The target is a bacterial treble clef zinc finger domain-containing protein: MSTPIEEMQQLARERGGLCLSDLYINSKSKLWWQCAKGHQWQATPFSVKIRKSWCPVCANNVPHGIEKMQSLAKVKGGKCISREYINSKTTLRWQCKNGHRFQATADSVVQGSWCPKCK

The starting binder is a nanobody: EVQLVESGGGLVKPGGSLRLSCAASGFTVSRAVLSWFRQAPGKEREFVSAIRRSGNTYYADSVKGRFTISRDNAKNSLYLQMNSLRAEDTAVYYCAAFILLGSSSESPYLGVWGQGTLVTVSS

Co-folded model of the target and the binder:
């Protein structure tokens, strides 16, 4: 017999990953998950167990983190030119809507930094 | 600032051993789920090993029995002992931490990755 959190942890291992959370509340409260490629996301136990969902990045065949950076740039009207993302401290190349290219870490862009020439 | 810094990579012959270290700053390693990942040239990053806050350990099938993950709370560090190394173990190795910032399941978390250390297994 296993606790609900232990069941979620075992389910993740069967998918080649981990349930990063240690506390289960109910089937509708989001937990944190990690896949075999290191993508991390939130999803409810219901979504993972019953709907059999797994890593959304792997399902779209997009590298971890780079999809998020490209989406973030798109919100700002630009592009993330870099093709490789390792962590939030990785310096990435960006392009604004006016074509200016600049370097900034993912973390600084998440916190609101953008093109130094456009302001 | 929260950082992870890997060290201990290098060149080693097949069958050899290396011990990787990952020094943590800005948080206590006992409060995090700690993992090793690796990325070989031209391949996607892959899981190697993890240790939970409870101390439970997990390994990818490809390394089980050859690699041992451990942590040292006093030195605030994570280790990967790699034995019986093979050419296919050649990769940049990354440590990663998932840090729960509060005491509840709904608390925010912080995910942190190191810069990587290169391990080359070659004759």
């Amino acid at each position: 017999m296993s606790t609900p959190i232990e069941e979620m942890q075992q389910l993740a291992r069967e998918r080649g990953g981990l349930c990063l959370s240690d506390l289960y509340i109910n089937s509708k409260s989001k937990l944190w998950w990690q896949c075999a490629k290191g993508h991390q996301w939130q999803a409810t136990p219901f979504s993972v167990k019953i709907r059999k969902s797994w890593c959304p990045v792997c399902a779209n065949n997009v590298p971890h983190g780079i999809e998020k950076m490209q989406s973030l740039a798109k919100v700002k009207g630009g592009k993330c030119i870099s093709r490789e993302y390792i962590n939030s401290k990785t310096t990435l190349r960006w392009q604004c809507k006016n074509g200016h290219r600049f370097q900034a870490t993912a973390d600084s862009v998440v916190q609101g930094s953008w093109c130094p020439k456009c302001k | 600032e929260v950082q992870l810094v890997e060290s201990g990579g290098g060149l080693v012959k097949p069958g050899g051993s290396l011990r990787l270290s990952c020094a943590a700053s800005g948080f206590t390693v006992s409060r995090a789920v700690l993992s090793w990942f690796r990325q070989a040239p031209g391949k996607e990053r892959e899981f190697v090993s993890a240790i939970r806050r409870s101390g439970n350990t997990y390994y990818a099938d490809s390394v089980k029995g050859r690699f041992t993950i451990s942590r040292d709370n006093a030195k605030n560090s994570l280790y990967l002992q790699m034995n019986s190394l093979r050419a296919e173990d050649t990769a940049v190795y990354y440590c990663a931490a998932f840090i729960l910032l509060g005491s509840s399941s709904e608390s925010p978390y912080l995910g942190v990755w190191g810069q990587g250390t290169l391990v080359t297994v070659s004759s």

Numbering runs sequentially along each chain, with no antibody scheme. All structures and binding effects here are computed, and none has been tested experimentally.

The site mixes loops and strands with two helix residues, Q9 and R13. The nanobody's framework meets target Q34 and A36 to G38. Its CDR2 loop reaches target Q9, R13, L18, C19, S21 and D22, while CDR1 and CDR3 share target L20, and CDR3 also covers target W32.

What does S105→D do in the binder's CDR3?

Result: Computed binding is about unchanged, and the starting design stays. Serine grazes target L23, I25 and K30, while aspartate finds no lasting partner. The binder shifts and gains hydrogen bonds to target Q34 and the L20 backbone, with no net benefit.

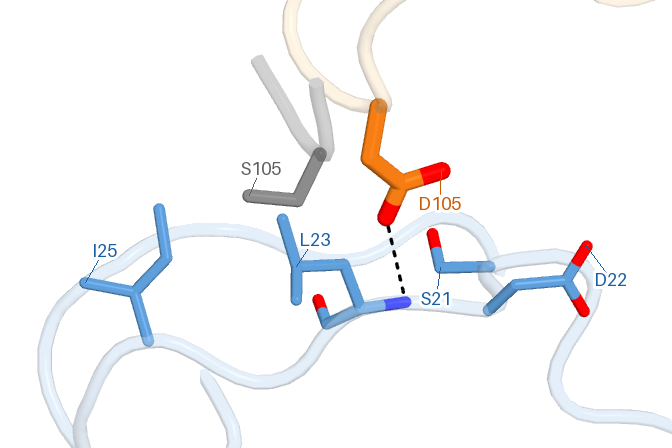
Binder S105→D, with the old side chain gray, the new one orange, and target S21, D22, L23 and I25 blue. Dashes in these pictures mark polar contacts in a single prediction; some don't hold up in repeat predictions, and the text doesn't count them.

What about V33→T, R52→L and F98→N, one in each CDR?

Result: The mutant ranks far worse, with no reliable model of the complex. Binder V33 and F98 originally rest against target L20, while R52 hydrogen-bonds to the backbone of target C19 and S21 and pairs with D22. Adding polarity beside the leucine or removing the arginine could each be costly.

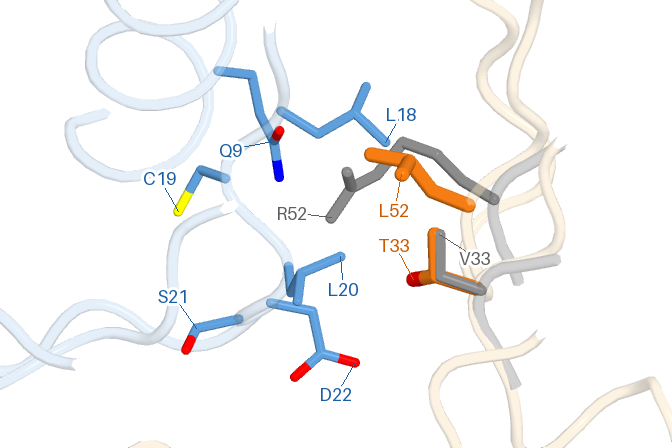
Binder R52→L and V33→T with target Q9 and L18 to D22.

How does F98→V fare alone?

Result: It is predicted to impair binding. Valine still meets target L20 and adds Q40, but the binder shifts. A small, branched side chain may fill this space less well than the ring.

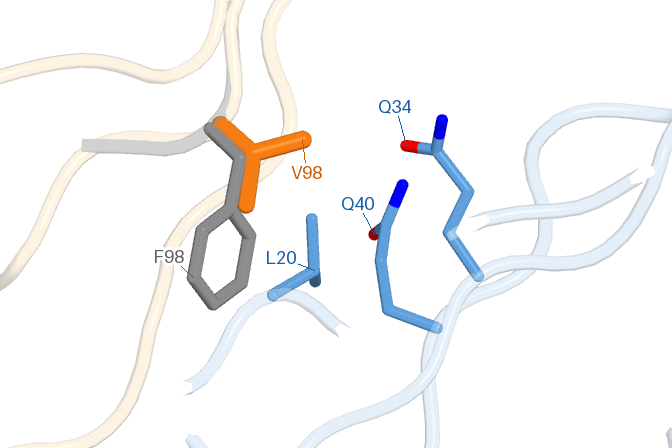
Binder F98→V with target L20, Q34 and Q40, the old binder overlaid on the new pose.

What happens with R53→H, Y58→Q and S104→M?

Result: Computed binding goes down. In a shifted pose, binder position 53 trades its salt bridge with target D22 for a hydrogen bond and packing. Position 58, also in CDR2, keeps target L18 but loses R13, and 104 stays unengaged. Losing the tyrosine's broad face is one plausible cause.

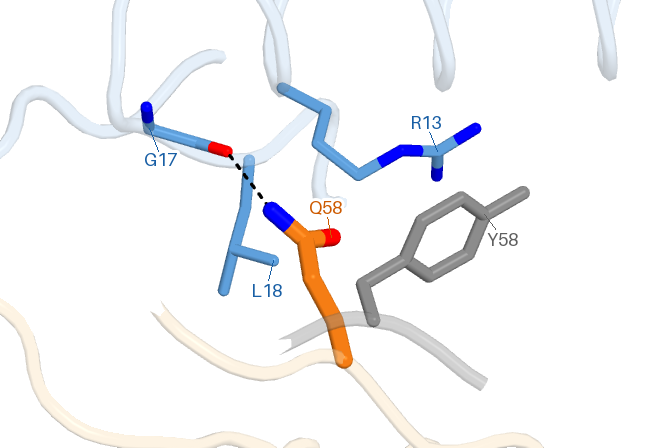
Binder Y58→Q with target R13, G17 and L18.

How do S35→A, R52→L and S105→D combine?

Result: They are predicted to be severely damaging, and the binder cannot be placed with confidence. Both serines had only glancing contacts, so suspicion falls on binder R52, whose hydrogen bonds and charge leucine cannot supply.

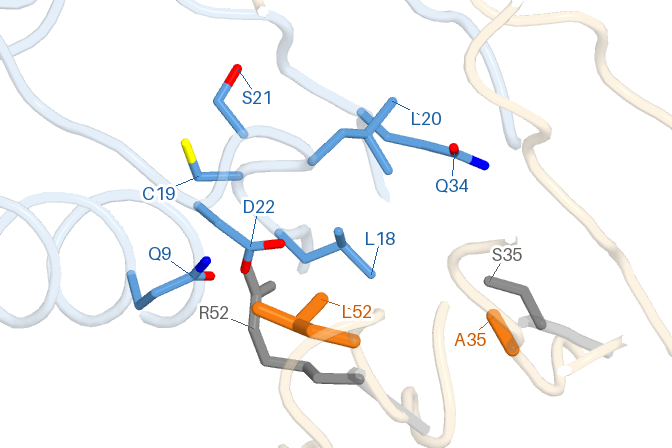
Binder R52→L and S35→A with target Q9, L18 to D22, and Q34.

What if CDR3 takes F98→M, S104→P and S105→T?

Result: The set is predicted to be tolerated but offers no gain, so it is not kept. Methionine holds target L20 and adds W32 and Q40, suggesting that a long nonpolar chain can stand in for the ring. As the pose shifts, proline and threonine both meet target L23, and threonine also meets I25. Extra contacts need not raise the ranking.

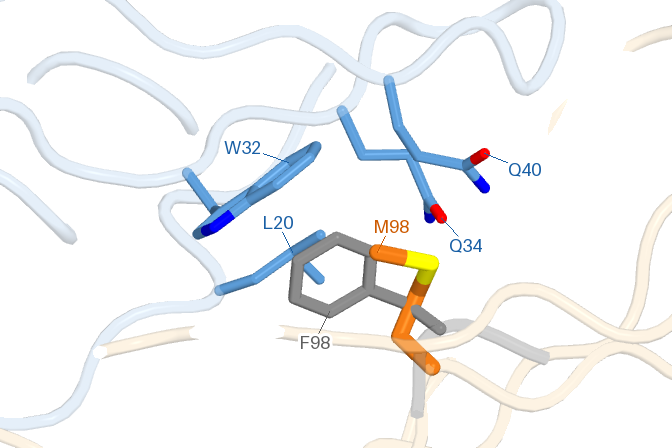
Binder F98→M with target L20, W32, Q34 and Q40.

Where do R52→L, F98→L and P108→Y lead?

Result: The mutant underperforms badly in silico and has no dependable pose. Binder P108 had no stable contact to lose, whereas F98 covered target L20. Every mutant with leucine at 52 has fallen sharply, though always alongside other substitutions.

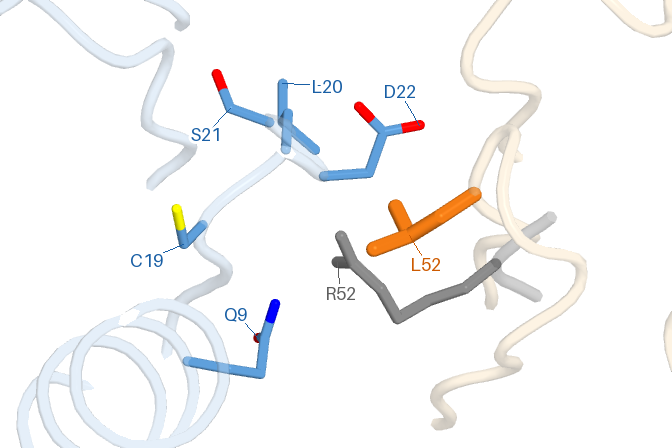
Binder R52→L with target Q9 and C19 to D22.

What comes of R53→F, E106→H and Y109→L?

Result: Computed binding goes up, making this the best design so far. Tyrosine at 109 met only target W32, while leucine reaches L20, W32 and Q40. Binder F53 leans on target D22 without a salt bridge, and H106 has no stable partner. Binder L100 also gains target S21 and W32, and binder S105 gains target S29. Closer CDR3 packing may explain the gain, but no substitution is isolated.

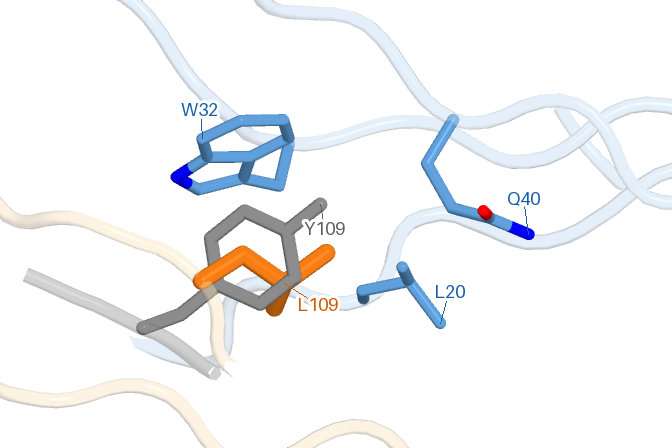
Binder Y109→L with target L20, W32 and Q40.

On this new background, what do S35→H, Y58→F and L109→G do?

Result: The mutant ranks much worse. Histidine hydrogen-bonds to target Q34, and phenylalanine retains target R13 and L18. Glycine gives up the leucine's packing and only brushes target W32. That is the most visible loss, but the added bulk at 35 or the missing hydroxyl at 58 could also be responsible.

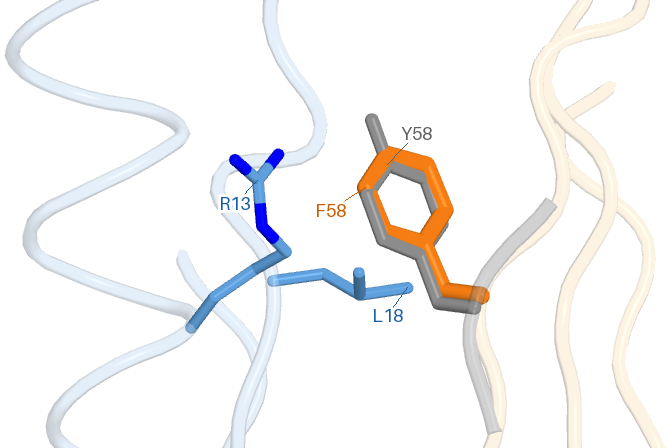
Binder Y58→F with target R13 and L18.

What is the effect of S105→P by itself?

Result: It is predicted to improve binding and is carried forward. Serine lay against target S29 and K30, with a backbone hydrogen bond to Q42. Proline instead sits against target L23, I25 and L31, with a backbone bond to S21, while binder H106 takes over target K30 and Q42. The nonpolar ring probably suits this hydrophobic patch and may stiffen the loop.

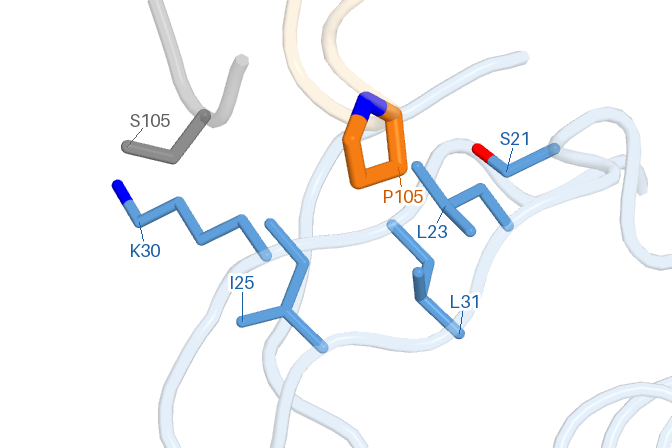
Binder S105→P with target S21, L23, I25, K30 and L31, the old binder overlaid on the new pose.

How does the design respond to Y58→M, F98→Q and S107→V?

Result: Computed binding drops steeply, and no convincing complex emerges. Two aromatic rings go at once, one from target R13 and L18, the other from L20 and Q40. Valine might also disturb the backbone hydrogen bond from binder position 107 to target W32.

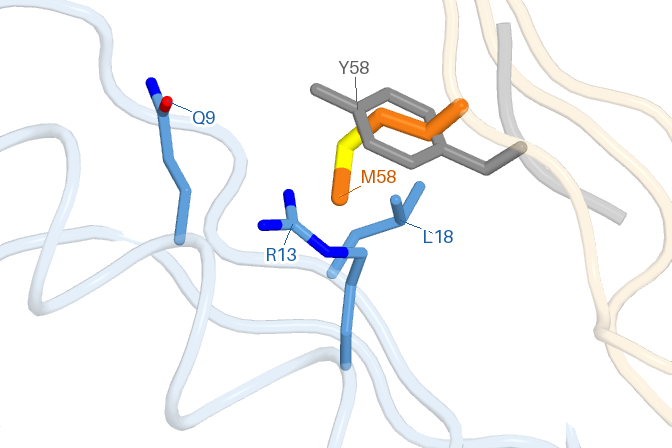
Binder Y58→M with target Q9, R13 and L18.

What follows from R52→L, F98→L and L109→Y?

Result: The combination is predicted to impair binding greatly. Binder L52 touches target L20 and D22 but lacks the arginine's bonds to the C19 and S21 backbone. Positions 98 and 109 both leave target L20 and Q40 and meet only W32. The binder shifts, and its framework loses packing against target Q34 and K37.

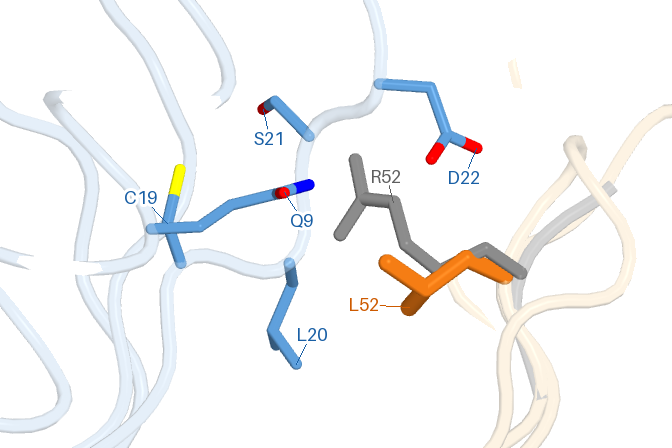
Binder R52→L with target Q9 and C19 to D22, the old binder overlaid on the new pose.

And S35→G, Y58→D and Y59→A?

Result: This mutant ranks far below the best design so far, and its placement is uncertain. Binder S35 had only marginal contacts, and Y59 made a backbone hydrogen bond to target R13. Aspartate at 58 might seem a natural partner for that arginine, but it probably cannot replace a ring lying across target R13 and L18.

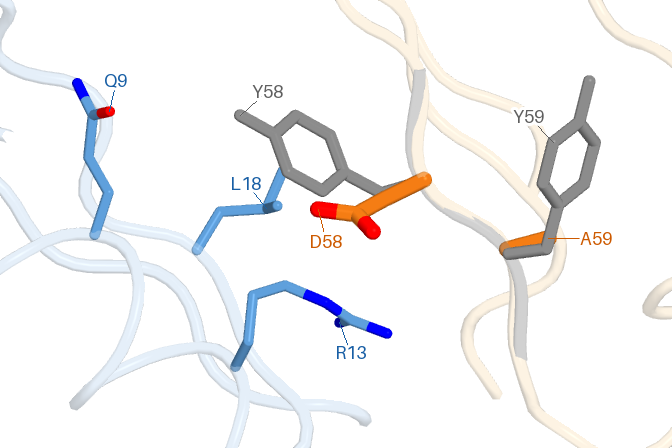
Binder Y58→D and Y59→A with target Q9, R13 and L18, the mutant overlaid on the earlier pose.

What do F53→R, H106→E and L109→G do together?

Result: They are predicted to be advantageous, and all three are kept. Binder R53 restores the salt bridge to target D22. Binder E106 retains target K30 and Q42, adding S29 and a hydrogen bond to the K30 backbone. Glycine again sheds packing, but binder F98 moves from target Q40 to W32, and binder S35 bonds to target Q34. Glycine at 109 is thus workable in this setting, though its own contribution is unknown.

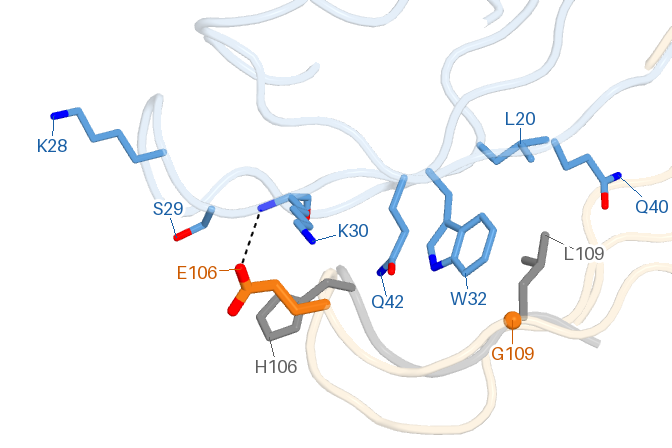
Binder H106→E and L109→G with target L20, S29, K30, W32, Q40 and Q42.

What does R53→M change on its own?

Result: The mutant ranks about level, so arginine stays. Methionine only skims target D22, suggesting that this salt bridge adds little, perhaps because binder R52 already pairs with the same aspartate.

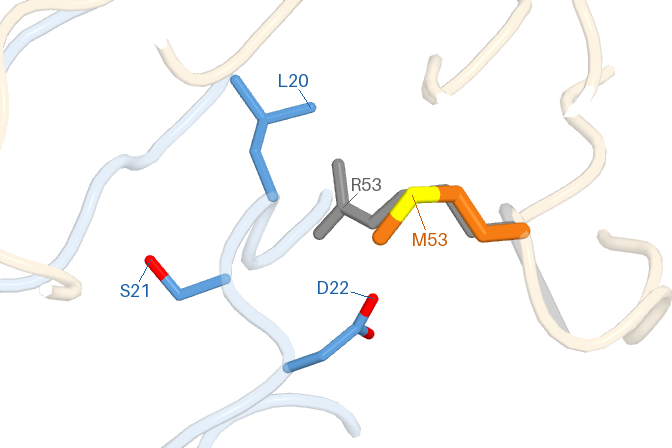
Binder R53→M with target L20, S21 and D22.

How do P105→M, S107→K and G109→L perform?

Result: The mutant underperforms in silico. None of the new residues holds a stable contact, so the packing against target L23 and I25 and the backbone bond to W32 disappear. Binder E106 also loses target S29 and K30. New contacts from binder P108, L110 and G111 to target W32 or Q40 suggest a rearranged loop that fails to compensate.

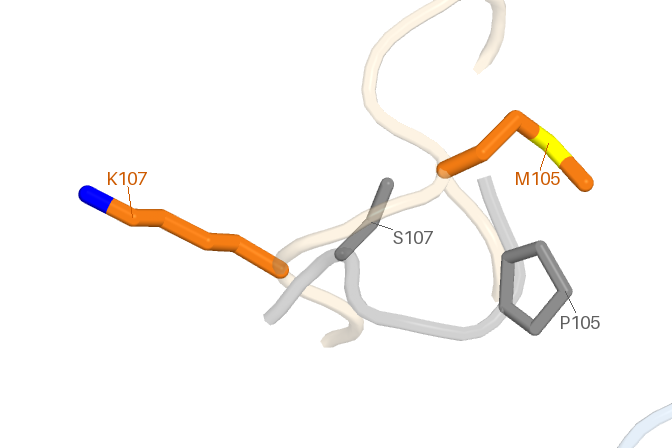
Binder P105→M and S107→K, the old binder overlaid on the new pose, with no target residue near enough to draw.

What happens with R52→E, P105→L and G109→Y?

Result: Computed binding falls a long way. Leucine covers target L23, I25, S29 and L31, and tyrosine meets W32, but binder E106 loses its bond to the target K30 backbone. Glutamate at 52 keeps none of the arginine's polar bonds. Its charge, which could repel target D22, is a likely contributor.

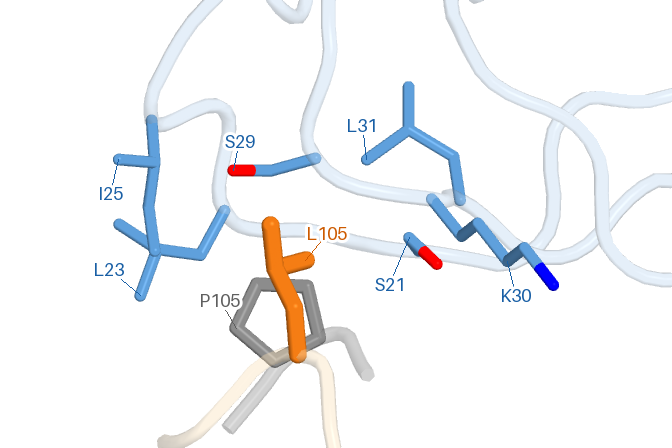
Binder P105→L with target L23, I25, S29 and L31.

The best design overall is the one made by F53→R, H106→E and L109→G: EVQLVESGGGLVKPGGSLRLSCAASGFTVSRAVLSWFRQAPGKEREFVSAIRRSGNTYYADSVKGRFTISRDNAKNSLYLQMNSLRAEDTAVYYCAAFILLGSSPESPGLGVWGQGTLVTVSS

It ranks far better than the start, and its interface is modeled with confidence. Because positions 53 and 106 return to their original residues, the net substitutions are just S105→P and Y109→G.

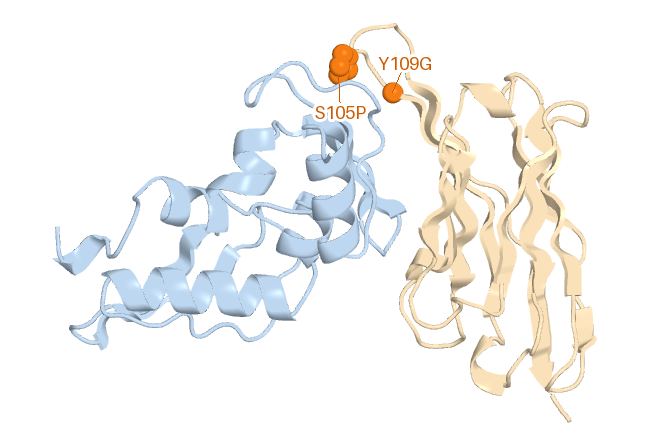
The final complex, with the target pale blue, the binder pale orange and the side chains that differ from the start as orange spheres.

For this target, the predictions favor arginine at binder position 52, bonding to the backbone of target C19 and S21 and pairing with D22. They favor a large nonpolar residue at 98 against target L20 and W32 and, less certainly, tyrosine at 58 across target R13 and L18. Binder V33 and A50 add nonpolar packing, and a small S35 bonds to target Q34. Framework residues F37, E44, R45, F47 and W113 hold the region around target K37, though none is varied.

In CDR3, the predictions favor proline at 105 against target L23 and I25, with binder E106 and S107 hydrogen-bonding to target K30, Q42 and W32. Binder position 53 is permissive, and the choice at 109 seems to depend on the surrounding loop. The predictions argue against valine at 98 and, from combined substitutions only, against leucine or glutamate at 52, polar residues at 98 and giving up the tyrosine at 58.